# Mutational analysis of a minibinder against 5-formyltetrahydrofolate cyclo-ligase

Target, 5-formyltetrahydrofolate cyclo-ligase from Lachnospiraceae: MSHDIYKRLMVSELDREYDNILLYSAIRNEVHTDEYFTYLINKAKRIYYPRVSGNTMSFYRVRSLDELNCGSFNIKEPDMTKEYTQADGRALMIVPGLAFSDTGYRIGYGKGFYDRYLSSFTKRDTVMAVGVGYDFQLLSSMTFEDEYDVPLDGVITDKREVFIDE

Starting minibinder, 72 residues: HHKRPLIRKERRRVIRRIRRKKHALVLLYEKYQRQMDALSPSDTEAAAQLHKNFTDLYAGVAGLVAELEDML

Co-folded model of the target and the binder:
Amino acid sequence: MSHDIYKRLMVSELDREYDNILLYSAIRNEVHTDEYFTYLINKAKRIYYPRVSGNTMSFYRVRSLDELNCGSFNIKEPDMTKEYTQADGRALMIVPGLAFSDTGYRIGYGKGFYDRYLSSFTKRDTVMAVGVGYDFQLLSSMTFEDEYDVPLDGVITDKREVFIDE
Amino acid sequence: HHKRPLIRKERRRVIRRIRRKKHALVLLYEKYQRQMDALSPSDTEAAAQLHKNFTDLYAGVAGLVAELEDML
Repeated sequence: MSHDIYKRLMVSELDREYDNILLYSAIRNEVHTDEYFTYLINKAKRIYYPRVSGNTMSFYRVRSLDELNCGSFNIKEPDMTKEYTQADGRALMIVPGLAFSDTGYRIGYGKGFYDRYLSSFTKRDTVMAVGVGYDFQLLSSMTFEDEYDVPLDGVITDKREVFIDE
Repeated sequence: HHKRPLIRKERRRVIRRIRRKKHALVLLYEKYQRQMDALSPSDTEAAAQLHKNFTDLYAGVAGLVAELEDML
């Protein structure tokens, strides 16, 4: 199931226009970061994984999956080596979530790390943010967006891709 | 960190987040049921995987709702 999501990502060649790729550590028994990571490394991409410190999430360079170690939340995290910033250029961000709308909004794990991270960008279009999940997680329009939500640019499931106009 | 009481604006935001998550749970369940119903009886491994993915997600969202409710 998660294999089909990353097959769809690889076939789409969405990574083609981005030298910097921001991934996530899966916590939902999915083997999707390993396959996509291997694909991206073979294309000489700069790959970053998130690390949470207090209320702040930042992304750090990872050159091998062996560099990811279980943190205090039982989630594999990178060391604080090279942080991704807007000065490093455009990035593709693969974003997890519990549910996604077909208008690009996301329900996450409640602390808003991704929304705050995306809000920190001076130019939001520096990052192409794409949600990934199972197709049942992609819902018809939800009528109430939170004022602090930052919309994604698209959503990819095991069955389809939805890209938001703009 | 010491837990502090929510101010009125923060409390209203927590209530809104609870409502959004509860509404999402209803929609997630309905879509999951449609996908289960669309599987042929011979797709037993696909059905088991879909069920596991959904129940893990549902439990996660329900846990977040409970956590938010405790903040009120």

The target site comprises a short helical segment, Asp135 to Gln137, and loops bearing Leu98, Ile107, Leu139, Met142, Phe144 and the acidic Asp146 and Asp149. Two binder helices lie against it. All structures and binding effects described here come from computation, not experiment.

Each mutant is compared with the parent sequence, the best design at that point. All mutations are in the binder, and target residues are identified as such.

## Lys9Ile and Arg20Tyr

With Lys9Ile and Arg20Tyr, both in helix 1, predicted binding weakens. Position 9 makes no lasting contact in either form. Tyr20 lies against target Ile107 and Met142 through Glu145, but gives up the arginine's salt bridge to target Asp149. The aromatic ring may suit this loop less well, although the two mutations are not separated.

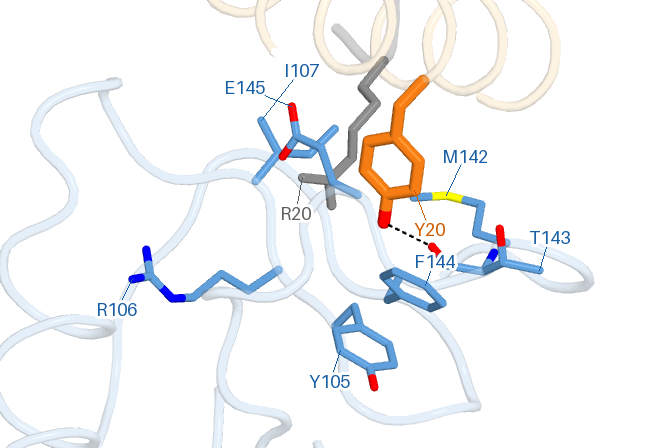
Arg20Tyr, with the old side chain in gray, the new one in orange, and target residues including Ile107, Met142 and Phe144 in blue. Dashes in these pictures mark polar contacts in a single prediction; the text goes by what most predictions agree on, which may be fewer bonds.

## Lys21Asp

The binding prediction for Lys21Asp is a loss. Lys21, in helix 1, only grazes target Ile107, Gly108 and Gly110, and aspartate grazes Ile107 alone. Hydrogen bonds disappear elsewhere, from Arg20 to the target Phe144 backbone and from Gln35 to target Asp135, so the cost may be indirect.

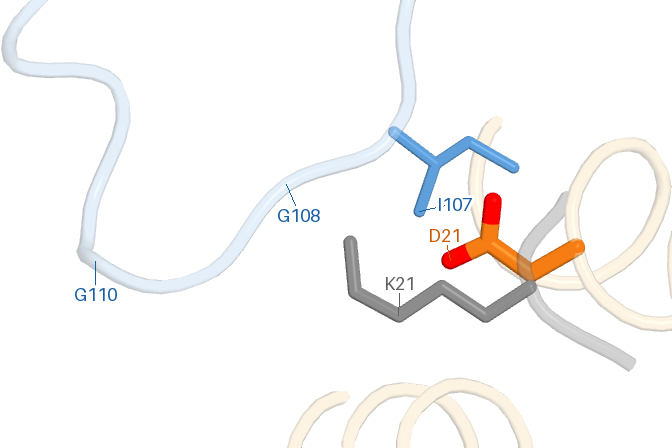
Lys21Asp beside target Ile107, Gly108 and Gly110.

## Arg13Phe

The Arg13Phe mutant is predicted to perform on par with the parent sequence, which is retained. Neither side chain engages the target consistently from this early part of helix 1, so the ring presumably has nothing to bury itself against.

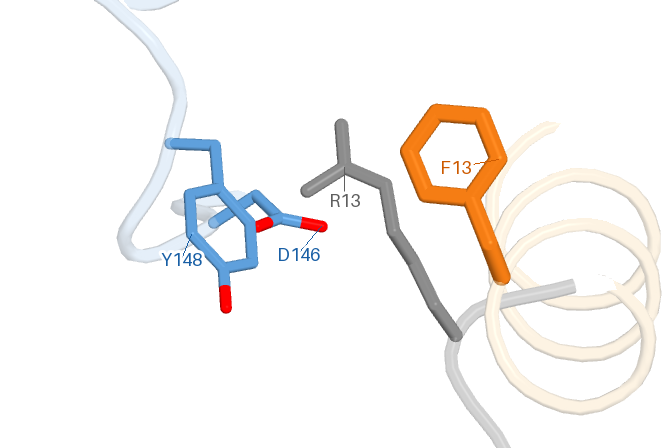
Arg13Phe with target Asp146 and Tyr148.

## Ala24Phe and Lys31Tyr

With Ala24Phe and Lys31Tyr in helix 1, modelled binding weakens. Phe24 presses into target Ala99, Ile107 and Leu139, which alanine only brushes. Tyr31 meets target Leu139 and Met142, but lacks the lysine's salt bridge to target Asp135 and its backbone hydrogen bonds. The binder shifts, and Leu28 leaves target Phe136. Added bulk, lost polar bonds or both could be responsible.

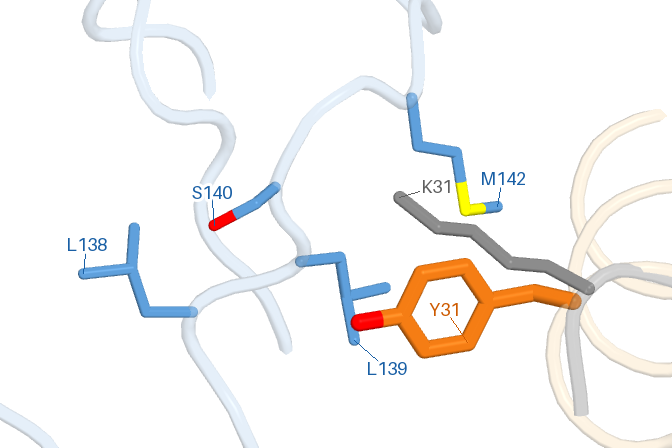
Lys31Tyr near target Leu138, Leu139 and Met142, with the old binder superimposed on the new pose.

## Arg13His

The computed result for Arg13His is no change in binding, and the parent sequence stands. Histidine, like arginine and phenylalanine, finds no stable partner, suggesting that this position contributes little.

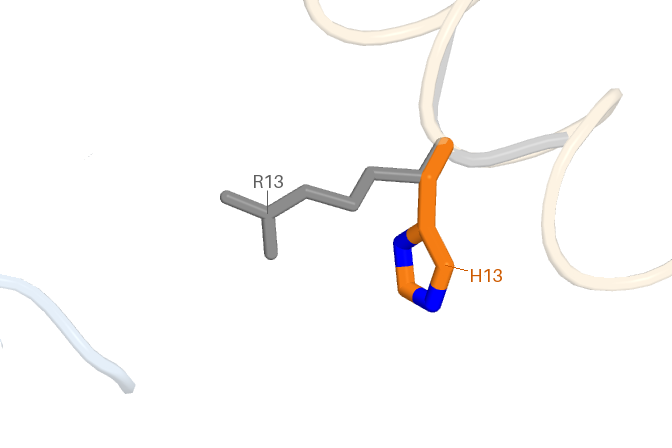
Arg13His, with the old binder overlaid on the new pose and no target residue near enough to show.

## Arg17Leu

The Arg17Leu mutant is expected to bind about as well as the parent sequence and is not adopted. Leucine cannot keep the hydrogen bond from helix 1 to the target Gly110 backbone, while Asp56 gains a backbone hydrogen bond with target Asn29. The original bond appears either dispensable or offset.

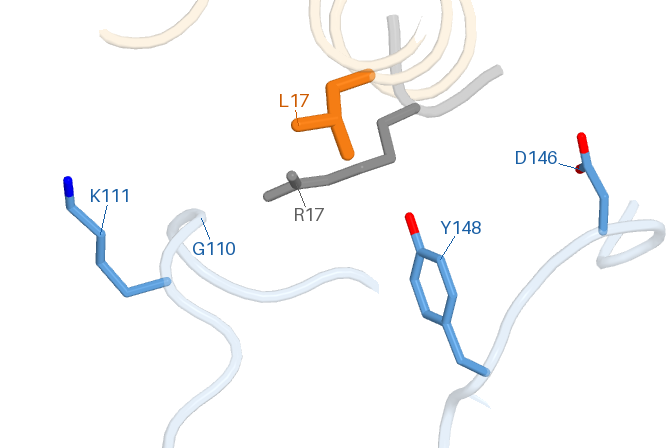
Arg17Leu with target Gly110, Lys111, Asp146 and Tyr148.

## Tyr32Ile and Leu64Trp

With Tyr32Ile and Leu64Trp, predicted binding weakens sharply. In the parent sequence, Tyr32 in helix 1 skims target Phe136, and Leu64 in helix 2 rests on target Tyr109. The mutant cannot be placed reliably on the target, so its contacts are unknown. Crowding by tryptophan is plausible, but either mutation could be the cause.

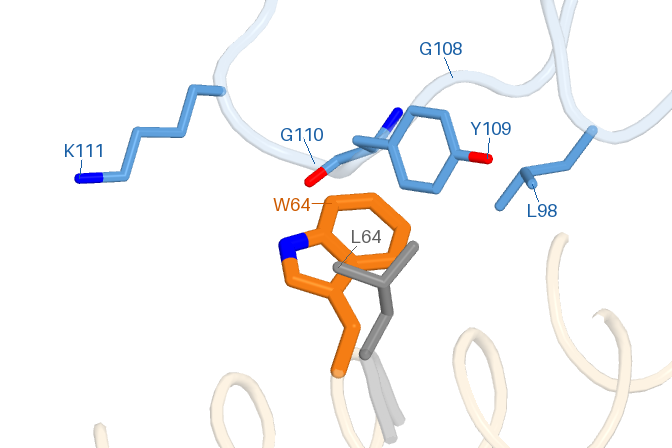
Leu64Trp near target Leu98 and Tyr109, with the mutant superimposed on the earlier pose.

## Arg20Ile

The binding prediction for Arg20Ile is no change, so arginine stays. Isoleucine trades the salt bridge to target Asp149 and the hydrogen bond to the target Phe144 backbone for nonpolar contact with that phenylalanine. Helix 2 also gains packing against target Tyr134 and Leu98. Hydrophobic contact can apparently make up for the charge pair.

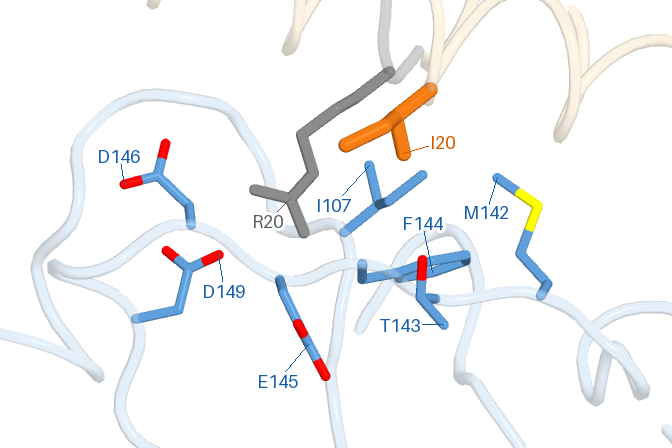
Arg20Ile with target Ile107, Phe144 and Asp149.

## Leu57Thr

The Leu57Thr mutant is predicted to perform far better than the parent sequence and replaces it. Leu57, in helix 2, contacts target Leu98, Phe136 and Gln137. Threonine still packs against the first two and forms a hydrogen bond with the third. Its methyl and hydroxyl groups probably suit a patch where a polar amide sits beside hydrophobic side chains.

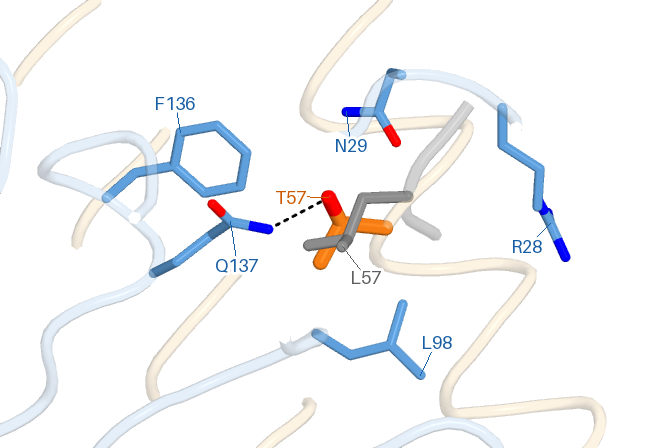
Leu57Thr among target Asn29, Leu98, Phe136 and Gln137.

## Leu28Asn and Gln35Arg

With Leu28Asn and Gln35Arg in helix 1, computed binding falls steeply. In the parent sequence, Leu28 covers target Phe136 and Leu139, while Gln35 hydrogen-bonds to target Asp135 and touches the same phenylalanine. No dependable bound arrangement emerges for the mutant. Burying a polar asparagine is likely to be costly, though the arginine may also contribute.

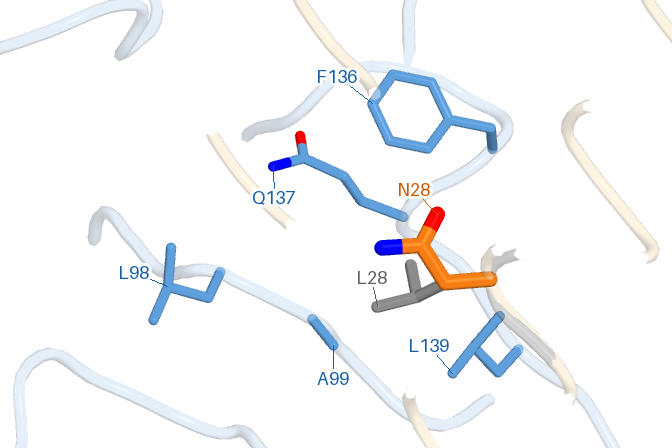
Leu28Asn near target Phe136, Gln137 and Leu139, with the mutant overlaid on the earlier pose.

## Ala24Arg

The modelled effect of Ala24Arg on binding is a large loss. Ala24 sits just within reach of target Ile107, Leu139 and Met142. The mutant docks differently, and Arg24 has no persistent partner. A long, charged side chain probably cannot be accommodated against this hydrophobic surface.

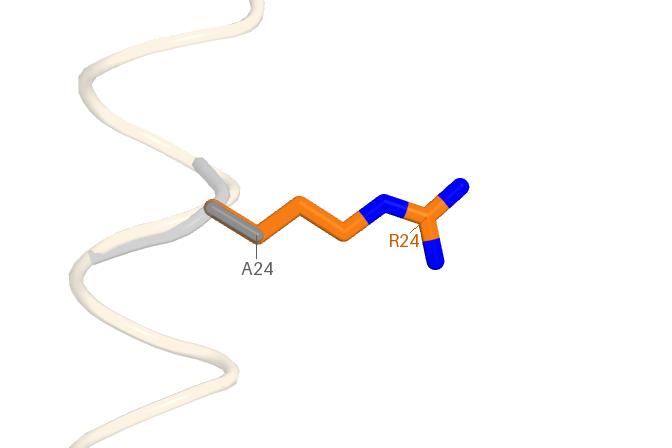
Ala24Arg, with the old binder superimposed on the new pose and no target residue within drawing range.

## Arg19Glu and Phe54Ala

The mutant carrying Arg19Glu and Phe54Ala is predicted to perform far worse than the parent sequence. Position 19 makes no stable contact in either form, whereas Ala54 removes an aromatic contact between helix 2 and target Phe136. The binder shifts, and Leu27 and Leu28 lose packing against target Leu139 and Phe136, respectively. New salt bridges to target Asp146 and Asp149 do not compensate. The missing ring is the likelier cause, but it is not tested alone.

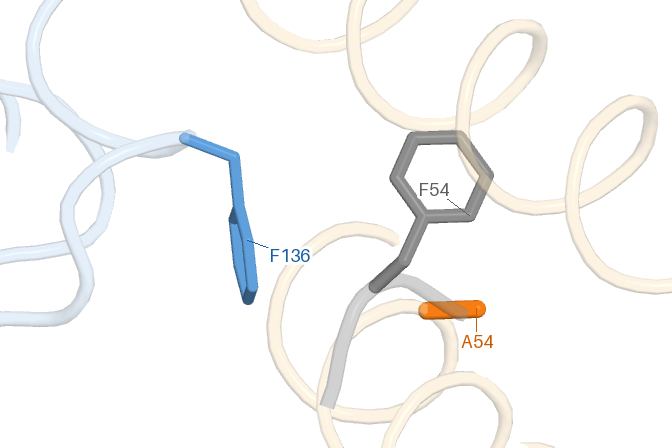
Phe54Ala opposite target Phe136.

## Lys21Asp and Lys31Asn

With Lys21Asp and Lys31Asn, predicted binding improves, and both join Leu57Thr in the parent sequence. Position 21 contacts target Ile107 before and after. Lys31 forms a salt bridge with target Asp135 but lies near the positive target Arg160. Neutral Asn31 gives up both charge interactions and hydrogen-bonds to the backbone of target Phe136 and Leu138. Leu28 also gains contact with target Gln137, and Leu64 with target Leu98.

Because Lys21Asp alone is unfavorable in the starting design, Asn31 plausibly drives the gain. The backgrounds differ, however, so only the pair can be credited.

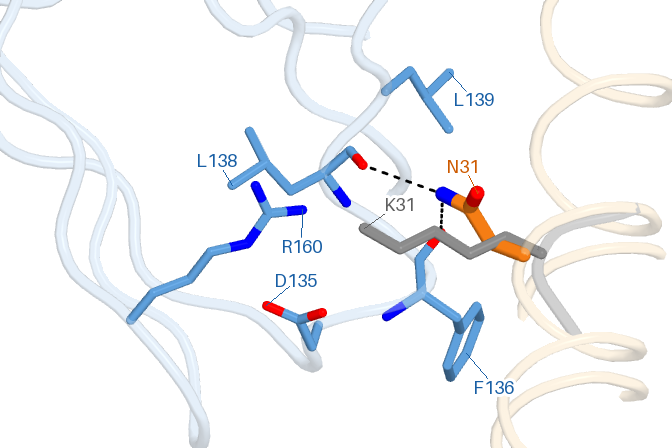
Lys31Asn with target Asp135, Phe136, Leu138 and Arg160.

## Asn53Gln

The binding prediction for Asn53Gln is no change, and asparagine is kept. From helix 2, both amides lie against target Tyr134 and Phe136. A backbone hydrogen bond with target Asn29 is lost, apparently at little cost.

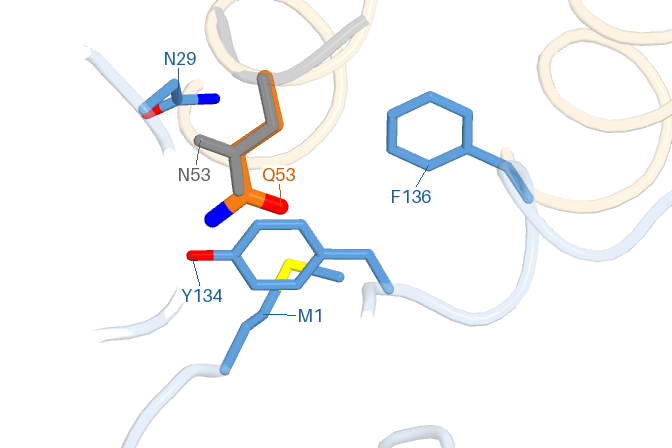
Asn53Gln with target Met1, Asn29, Tyr134 and Phe136.

## Arg16Ile and Ala24Leu

The mutant carrying Arg16Ile and Ala24Leu is expected to bind far worse than the parent sequence. Ile16 loses only a glancing contact with target Asp146. Leu24 packs against target Ala99 and Ile107, but Asp21 leaves that isoleucine and Arg20 loses its salt bridge to target Asp149. Leucine may wedge helix 1 away, consistent with the other enlargements of Ala24, although a role for Ile16 is not excluded.

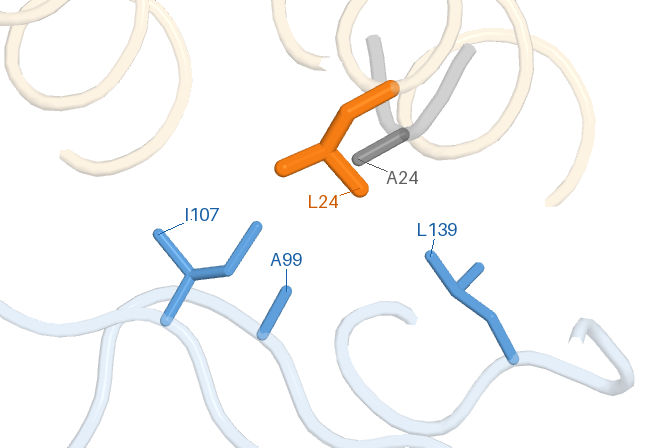
Ala24Leu facing target Ala99, Ile107 and Leu139.

## Asp56Glu

With Asp56Glu in helix 2, modelled binding holds steady, and the parent sequence is unchanged. The longer glutamate keeps contact with target Asn29 and adds a hydrogen bond to its backbone. Hydrogen bonds from Thr57 to target Asn29 and from Gln35 to target Asp135 are lost, which may cancel the benefit.

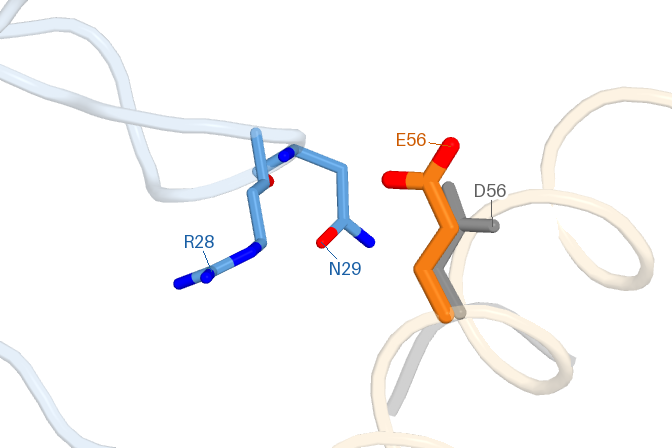
Asp56Glu beside target Arg28 and Asn29.

## Resulting design and site preferences

The best design carries Lys21Asp, Lys31Asn and Leu57Thr. Its interface is modelled with confidence, and its predicted binding is far better than that of the starting design.

Final sequence: HHKRPLIRKERRRVIRRIRRDKHALVLLYENYQRQMDALSPSDTEAAAQLHKNFTDTYAGVAGLVAELEDML

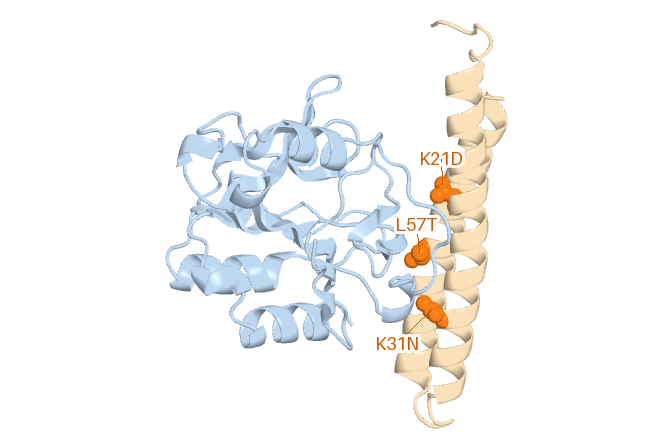
The whole final complex, with the target in pale blue, the binder in pale orange and side chains that differ from the start as orange spheres.

The predictions favor a binder that surrounds target Phe136 with hydrophobic side chains, here Leu28, Leu50 and Phe54. Leu27 extends this surface to target Leu139 and Met142, and Val61 and Leu64 extend it to target Leu98. Within it, they favor compact, neutral hydrogen-bonding residues: most clearly threonine at 57, facing target Gln137, and probably asparagine at 31, facing the target backbone and assessed only alongside Asp21. Position 20 accepts arginine or isoleucine, while positions 13, 17, 53 and 56 tolerate the substitutions examined.

The predictions also favor keeping position 24 small, since every mutant that enlarges it fares worse. On the less direct evidence of paired mutations, they argue against a polar residue at 28, tryptophan at 64 and removal of the aromatic ring at 54.